The surface covered by this nanobody lay mostly on two helices and an adjoining loop of 2-amino-4-hydroxy-6-hydroxymethyldihydropteridine pyrophosphokinase from Prevotellaceae, where arginines and acidic residues were interspersed with leucines and alanines. The structures were all computed, and so was every verdict on whether a substitution strengthened, weakened or preserved binding; nothing was measured.

Target sequence, possibly a single domain: MNMESKVILQKIRIKRMTHRIIIGIGSNFQPTENVRRAGALLTRLFHDCEWSPFVTTEPVGLHSDPFLNGLLRASTTLDEAEVNRLLKDAESRLGRTPTDKRNGKVVIDLDLMAFDGQRRHERNWLFPFQAQLLKALNDKPNNIIDII

Starting nanobody: DVQLVESGGGLVQAGGSLRVSCAASGRTSIINTMGWFRQAPGKEREFVAAIVWRSGSTYYADSVKGRFTISRDSAKNTVYLQMNSLKPEDTAVYYCAAEAGIDGEYSSSSDFYLYWGQGTQVTVSS

Predicted starting complex, target first:
Amino acid sequence: MNMESKVILQKIRIKRMTHRIIIGIGSNFQPTENVRRAGALLTRLFHDCEWSPFVTTEPVGLHSDPFLNGLLRASTTLDEAEVNRLLKDAESRLGRTPTDKRNGKVVIDLDLMAFDGQRRHERNWLFPFQAQLLKALNDKPNNIIDII
Amino acid sequence: DVQLVESGGGLVQAGGSLRVSCAASGRTSIINTMGWFRQAPGKEREFVAAIVWRSGSTYYADSVKGRFTISRDSAKNTVYLQMNSLKPEDTAVYYCAAEAGIDGEYSSSSDFYLYWGQGTQVTVSS
């Protein structure tokens, strides 16, 4: 394999490995600050970031503070398992602990909601706010995170 | 898991030199940038130097520019910090850190580094 063939194969491999993902972002503890921190980190981790608006929702089945929720659509060359691991690493870096979640405190949740058009966390997609966020993301995405 | 292990810290007299190293293991293919931060007693953690893994581009805090050199050994997944002309104010715990992300970028903000070592103490006596 000559030099030119190696370059062409590398370009083809890079193209074929690009994935489109949707990530759910949520927080019920200092949510404006924690969602901003998460958003800044996520735009360093993934390409071509597009943001839904963020909305405040009441917790379902929990006695906790309201959540601030939003969606990120982005591109990555990482496979699904690697994205899930990276999101768990990001949650931990941002201060999420299992003990806090058991007590109803969610510093940050970062969930892979779709990978190459295949939905994940299908129960979570049943919440009405998710459909509203996805519609907003599809109709009028922002290239910069916008928390109001 | 990505694991970072620092080594090479110690006690050195002002004007002296010391080299610290950081070996990365585990899921190292996701690492884009490796860097060094330091924290002196009673101070906030501050950026020291970074190297972008693929390009080899290096970046330095103003306070160490010209005295410190960051380098890498790609085969060993190891980054080095050569510290020359050391001053008492360089005394700190030095932390190795790694950033995953978009190629060719670096940050001086600790918030963007997902993976951290335990730190190695560098003490510069007057």

Residues are numbered sequentially along each chain, not by an antibody scheme. The starting design met the target mainly through CDR3, with a contribution from CDR1. Each mutant was made from the best design so far and compared with it.

The first mutant changed Leu114 to Lys in CDR3, where the leucine had rested against target Leu41 and Arg93. It was predicted to bind much more weakly. The nanobody adopted a different pose, with the lysine against target Arg16 and hydrogen bonded to the backbone of Thr18. A positive charge was probably unwelcome between a leucine and an arginine.

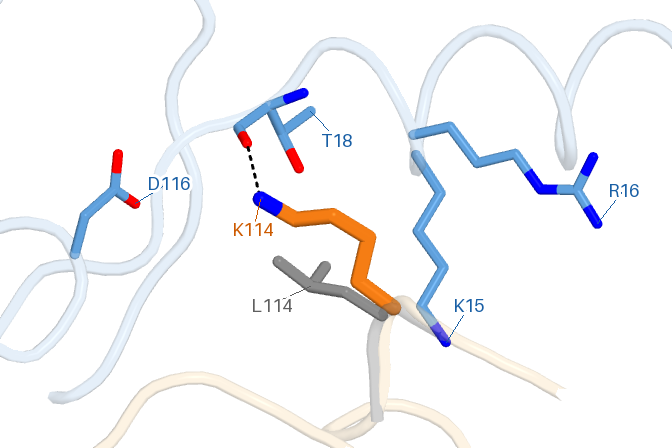
Leu114 to Lys near target Lys15, Arg16, Thr18 and Asp116, with the old binder laid onto the new pose, the old side chain gray, the new one orange and target residues blue. Dashes in these pictures mark polar contacts in a single prediction; the text counts only contacts that most of the models share.

Glu99 to Leu replaced a CDR3 residue that formed a salt bridge with target Arg44. By the model, this mutant was far less likely to bind, and it could not be placed reliably on the target. Leucine has similar bulk but no charge, so the loss of the ion pair was a plausible cause.

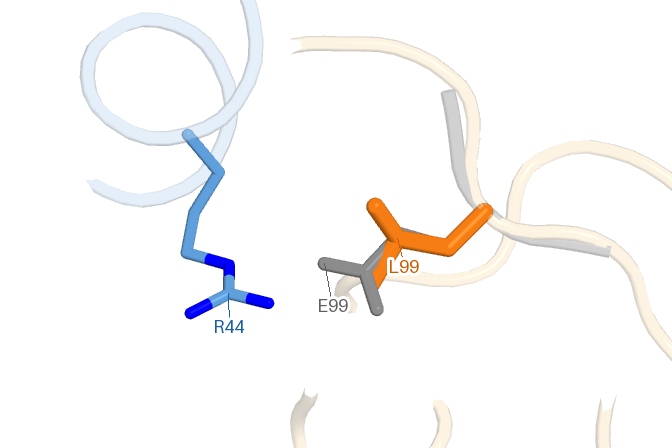
Glu99 to Leu beside target Arg44, with the mutant laid onto the earlier design's pose.

The neighboring Ala100, which only grazed target Arg44, Leu45 and Leu86, was changed to Met. The substitution was expected to hurt badly, and no dependable complex emerged. Although the nearby leucines offered nonpolar surface, there may have been too little room for a long side chain.

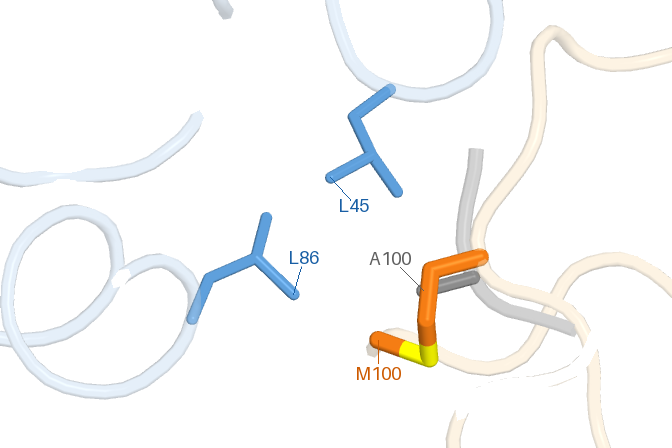
Ala100 to Met, shown with target Leu45 and Leu86.

Glu105 to Asp shortened the other CDR3 acid paired with target Arg44. Predicted binding fell steeply, and the pose became uncertain. Since the charge was unchanged, the cause may have been the shorter reach of aspartate or its different backbone preferences.

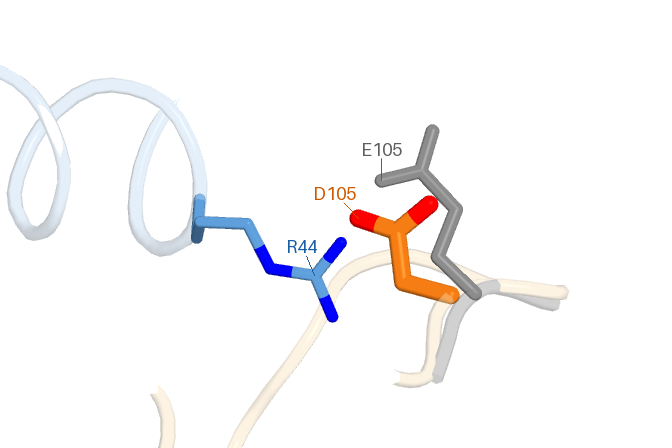
Glu105 to Asp beside target Arg44, with the mutant laid onto the earlier design's pose.

The same shortening, Glu99 to Asp, was applied to the first of the two salt bridges with target Arg44. This mutant was predicted to bind far more weakly and had no trustworthy pose. A negative charge alone did not seem sufficient here; the carboxylate probably had to sit at the right distance from the backbone.

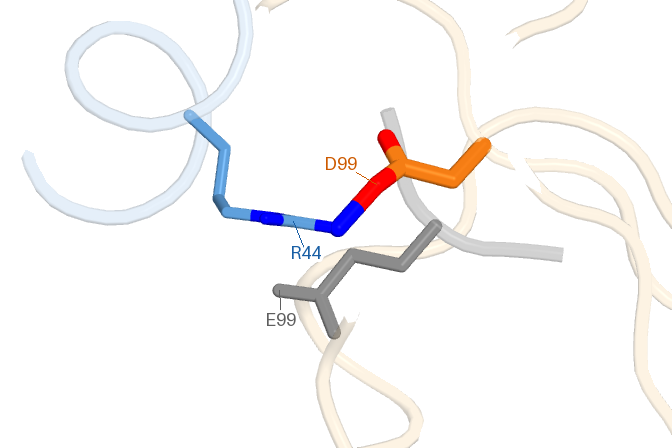
Glu99 to Asp, shown with target Arg44.

Phe112 to Val removed a CDR3 aromatic ring that had lain across target Ala40, Leu41 and Arg44. The mutant was predicted to bind more tightly and became the best design so far. Valine itself touched only Arg44, but binder Leu114 gained contact with target Asp89, and framework Trp116 with target Arg93. The smaller side chain may have let the end of the loop settle closer to the helices.

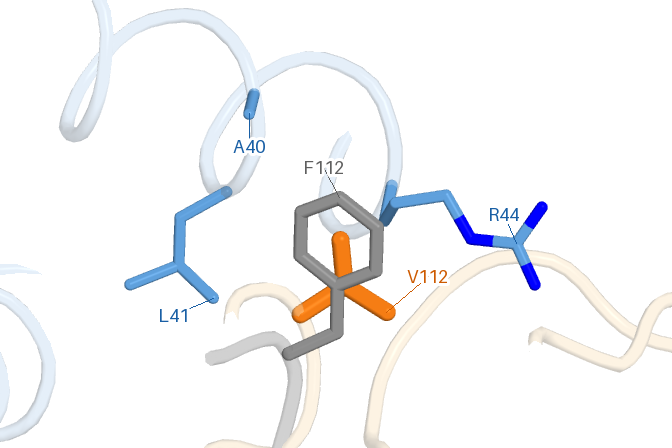
Phe112 to Val, shown with target Ala40, Leu41 and Arg44.

With Val112 in place, Ile102 was changed to Leu. This CDR3 isoleucine had touched target Arg44, Phe46 and His47, and its backbone had hydrogen bonded to that of Arg44. Predicted binding was about the same, so isoleucine stayed. Leucine kept the backbone bond but lay only against His47, while binder Val112 reached target Ala40. The exact nonpolar shape at position 102 seemed to matter little.

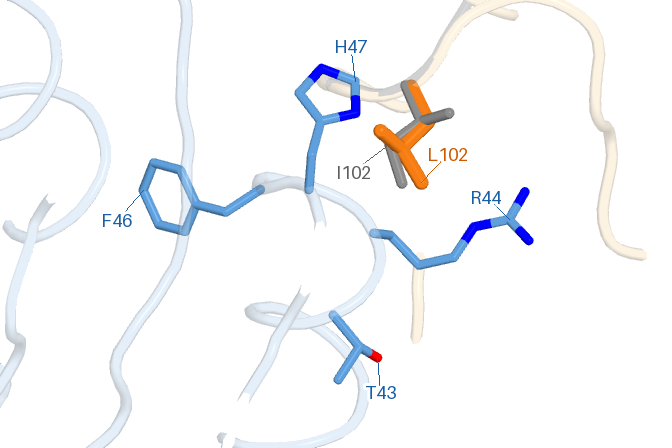
Ile102 to Leu, shown with target Thr43, Arg44, Phe46 and His47.

Glu99 to Val put a short, branched side chain in place of the glutamate bridging to target Arg44. The change was expected to hurt severely, and the model found no convincing arrangement for the pair. Together with leucine and aspartate, valine suggested that this position needed both the charge and the length of glutamate.

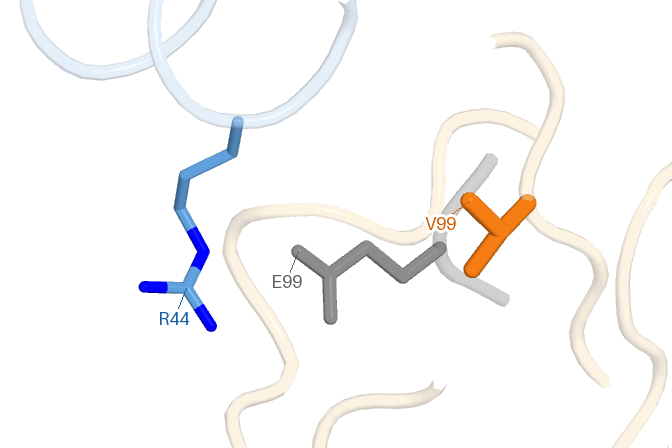
Glu99 to Val, shown with target Arg44.

In CDR1, Arg27 was changed to Asn. The arginine had formed salt bridges with target Glu82 and Asp89 while lying against Arg85, despite their like charges. The mutant was much less likely to bind, by the model, and its placement was unreliable. Short, neutral asparagine presumably could not engage two acids set two helical turns apart.

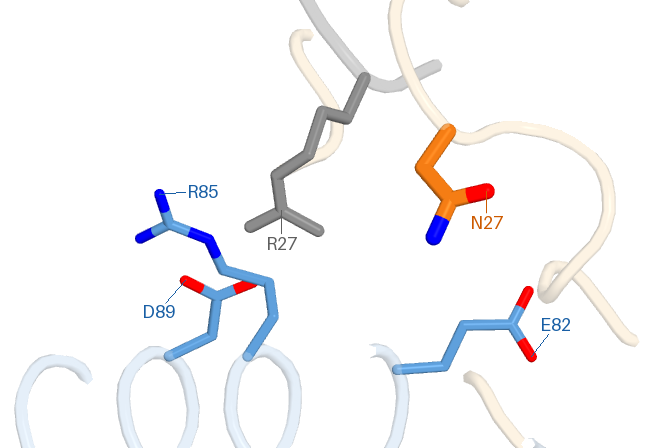
Arg27 to Asn, shown with target Glu82, Arg85 and Asp89.

Tyr115 to Lys altered a CDR3 residue that both leaned on target Asp89 and hydrogen bonded to it. The prediction was for far weaker binding, with no well-defined complex. Lysine could in principle pair with an aspartate, but its flexible chain was probably a poor stand-in for a rigid ring with a hydroxyl at its tip.

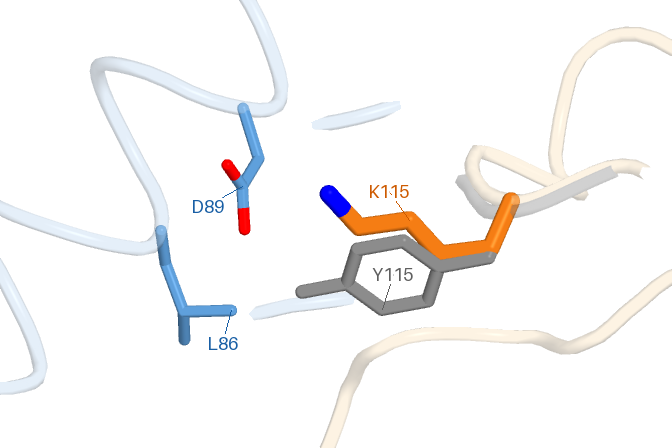
Tyr115 to Lys near target Leu86 and Asp89, with the mutant laid onto the earlier design's pose.

Tyr115 to His offered target Asp89 a different polar ring in place of the tyrosine bonded to it. This was expected to hurt greatly, and the pose was again in doubt. Histidine can donate a hydrogen bond but is shorter, which suggested that tyrosine's size and hydroxyl position both counted.

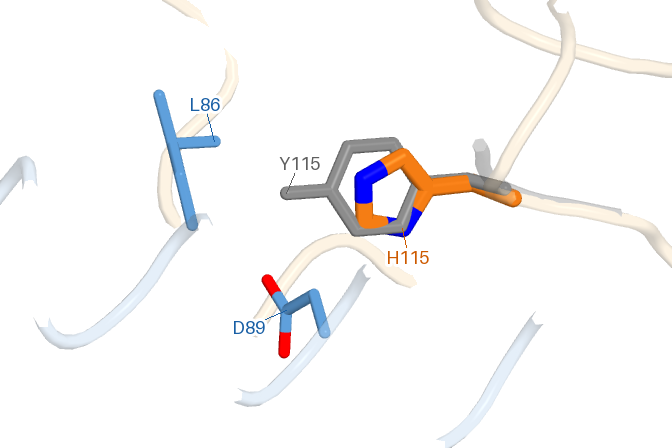
Tyr115 to His near target Leu86 and Asp89, with the mutant laid onto the earlier design's pose.

One mutant combined two CDR3 substitutions, Glu105 to Arg and Ser110 to Glu. Glu105 had been paired with target Arg44, and the backbone of Ser110 had hydrogen bonded to target Arg93. The double mutant was predicted to bind more tightly, and both substitutions were carried forward.

Arg105 lay along target Arg44 and hydrogen bonded to the backbone of Thr43, while Glu110 kept the backbone bond to Arg93. Framework Arg45 of the binder also came close to target Arg93, adding a second like-charge pairing. The salt bridge from position 105 was thus dispensable in this setting, and a long side chain may have mattered more than its charge, which would also fit the aspartate result. Neither substitution was tried alone, so the gain could not be assigned to either.

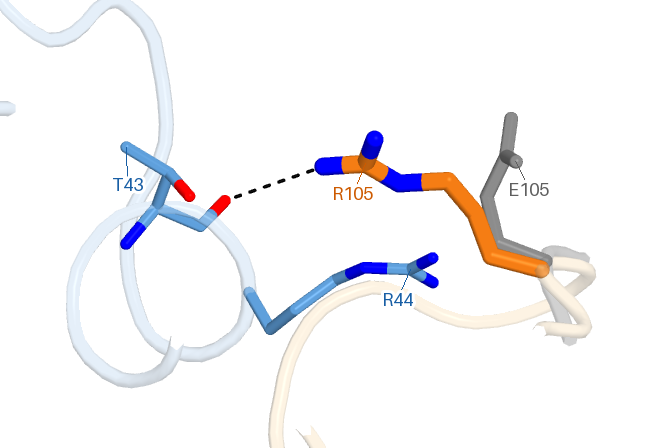
Glu105 to Arg, shown with target Thr43 and Arg44.

Ile30 to Leu changed the branching of a CDR1 residue in contact with target Glu82. This mutant was predicted to bind more weakly. Leucine only brushed target Leu78 and Leu86, and binder Arg27 lost its salt bridge to target Asp89, although binder Asp1 gained one with target Arg85. Isoleucine may have helped hold CDR1 in a shape that let Arg27 reach both acids.

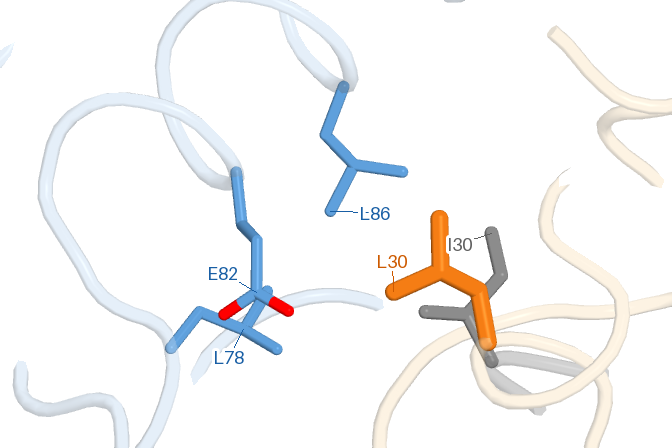
Ile30 to Leu, shown with target Leu78, Glu82 and Leu86.

Tyr106 to Phe and Leu114 to Pro were made together in CDR3. By then Tyr106 had only marginal contact with target Arg44, whereas Leu114 sat among target Leu41, Asp89, Ala90 and Arg93. The pair was expected to hurt badly, and no credible pose was obtained. Proline was the likelier cause, since it would remove much of that packing and constrain the backbone, but the loss of the tyrosine hydroxyl could not be excluded.

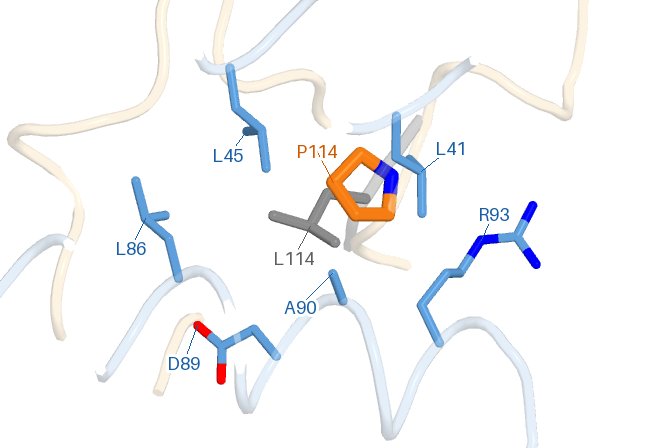
Leu114 to Pro near target Leu41, Leu45, Leu86, Asp89, Ala90 and Arg93, with the mutant laid onto the earlier design's pose.

Val112 to Ser placed a smaller, polar residue where valine had rested on target Arg44. By the model, binding became far less likely. Serine still touched Arg44, but binder Glu110 lost its backbone bond to target Arg93, and binder Ile102 traded contact with target Phe46 for Thr77. These shifts explained the size of the drop only in part. With valine ahead of both phenylalanine and serine, the site seemed to prefer a compact nonpolar group.

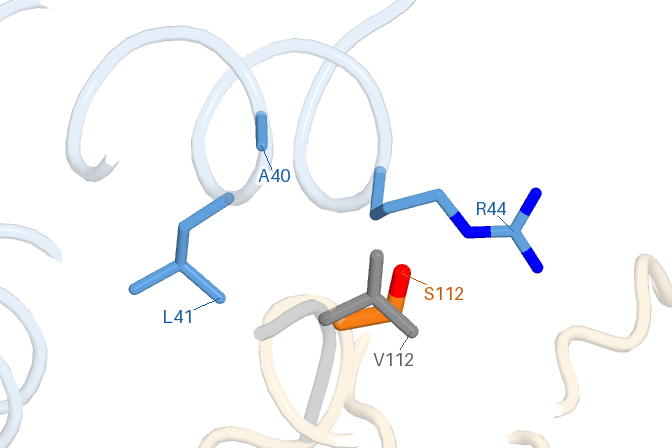
Val112 to Ser, shown with target Ala40, Leu41 and Arg44.

Ile102 to Glu introduced a charge where isoleucine had been lying against target Phe46 and His47. The substitution was expected to help, and this mutant became the best design so far. Glutamate nestled against target His47, Thr76 and Thr77, hydrogen bonding to all three and to the backbone of Thr77. This edge of the site offered polar partners that neither isoleucine nor leucine could satisfy, which probably accounted for the gain.

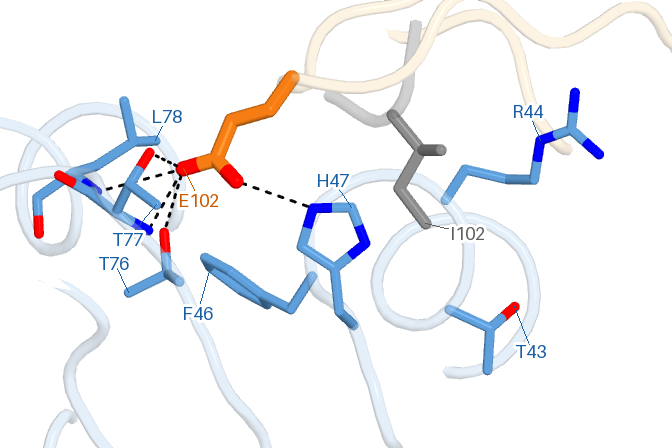
Ile102 to Glu, shown with target Thr43, Arg44, Phe46, His47, Thr76, Thr77 and Leu78.

Arg27 to Thr removed the CDR1 side chain that bridged target Glu82 and Asp89 and lay against Glu82 and Arg85. The mutant was predicted to bind much more weakly. Threonine made no lasting contact with the target, binder Glu110 lost its backbone bond to target Arg93, and binder Val112 left target Ala40. A new salt bridge from binder Asp1 to target Arg85 did not compensate. As with asparagine, the missing length and positive charge were the likely reason.

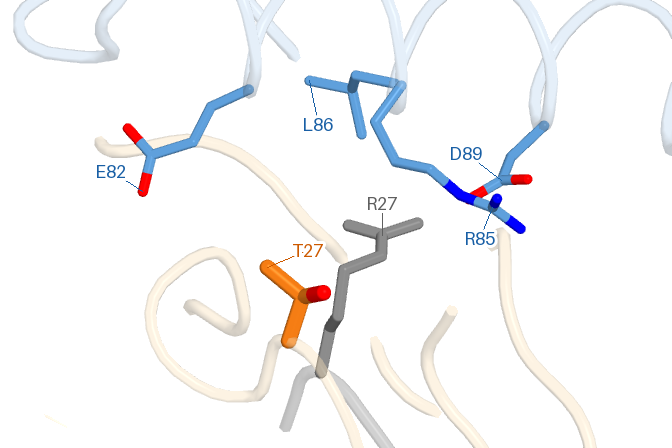
Arg27 to Thr, shown with target Glu82, Arg85, Leu86 and Asp89.

The best design overall carried Ile102 to Glu, Glu105 to Arg, Ser110 to Glu and Phe112 to Val, all in CDR3. It was predicted to bind far more tightly than the starting nanobody, and its interface was modelled with confidence. In that complex, binder Asp103 also hydrogen bonded to target His47, and binder Asp111 formed a salt bridge with target Arg36.

Final nanobody: DVQLVESGGGLVQAGGSLRVSCAASGRTSIINTMGWFRQAPGKEREFVAAIVWRSGSTYYADSVKGRFTISRDSAKNTVYLQMNSLKPEDTAVYYCAAEAGEDGRYSSSEDVYLYWGQGTQVTVSS

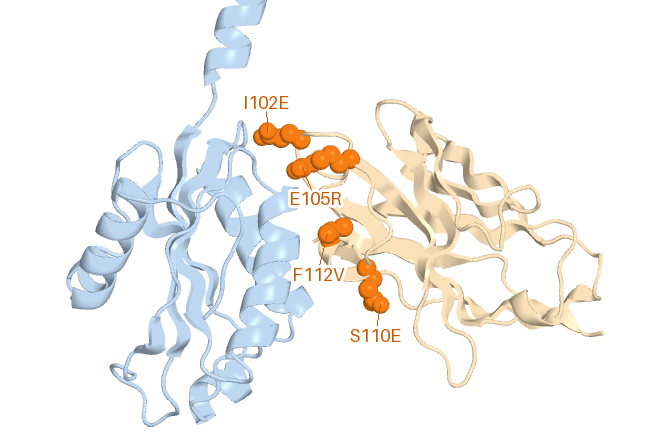
The whole final complex, with the target pale blue, the binder pale orange and the side chains that differ from the start shown as orange spheres.

Taken together, the predictions favored a binder that held both helices with polar side chains of the right length. Target Arg44 called for a glutamate at binder position 99. Target Glu82 and Asp89 were best served by Arg27, with Ile30 nearby and Tyr115 supplying a further hydrogen bond to Asp89. Between the helices, the model preferred leucine at 114 against target Leu41, Ala90 and Arg93, a compact valine at 112 and a small alanine at 100. At the edge, target His47, Thr76 and Thr77 favored a hydrogen bond acceptor, glutamate, at 102. Arg105 and Glu110 were supported only as a pair, and target Arg93 was held by backbone bonds from binder positions 110 and 113.

The predictions argued against shortening the acids at 99 or 105, putting a neutral residue at 99 or 27, adding bulk at 100, replacing Tyr115 with lysine or histidine, and placing serine at 112 or lysine or probably proline at 114. Like charges near the target's arginines were tolerated in the model, whereas seemingly conservative swaps that changed a side chain's reach were among the most costly.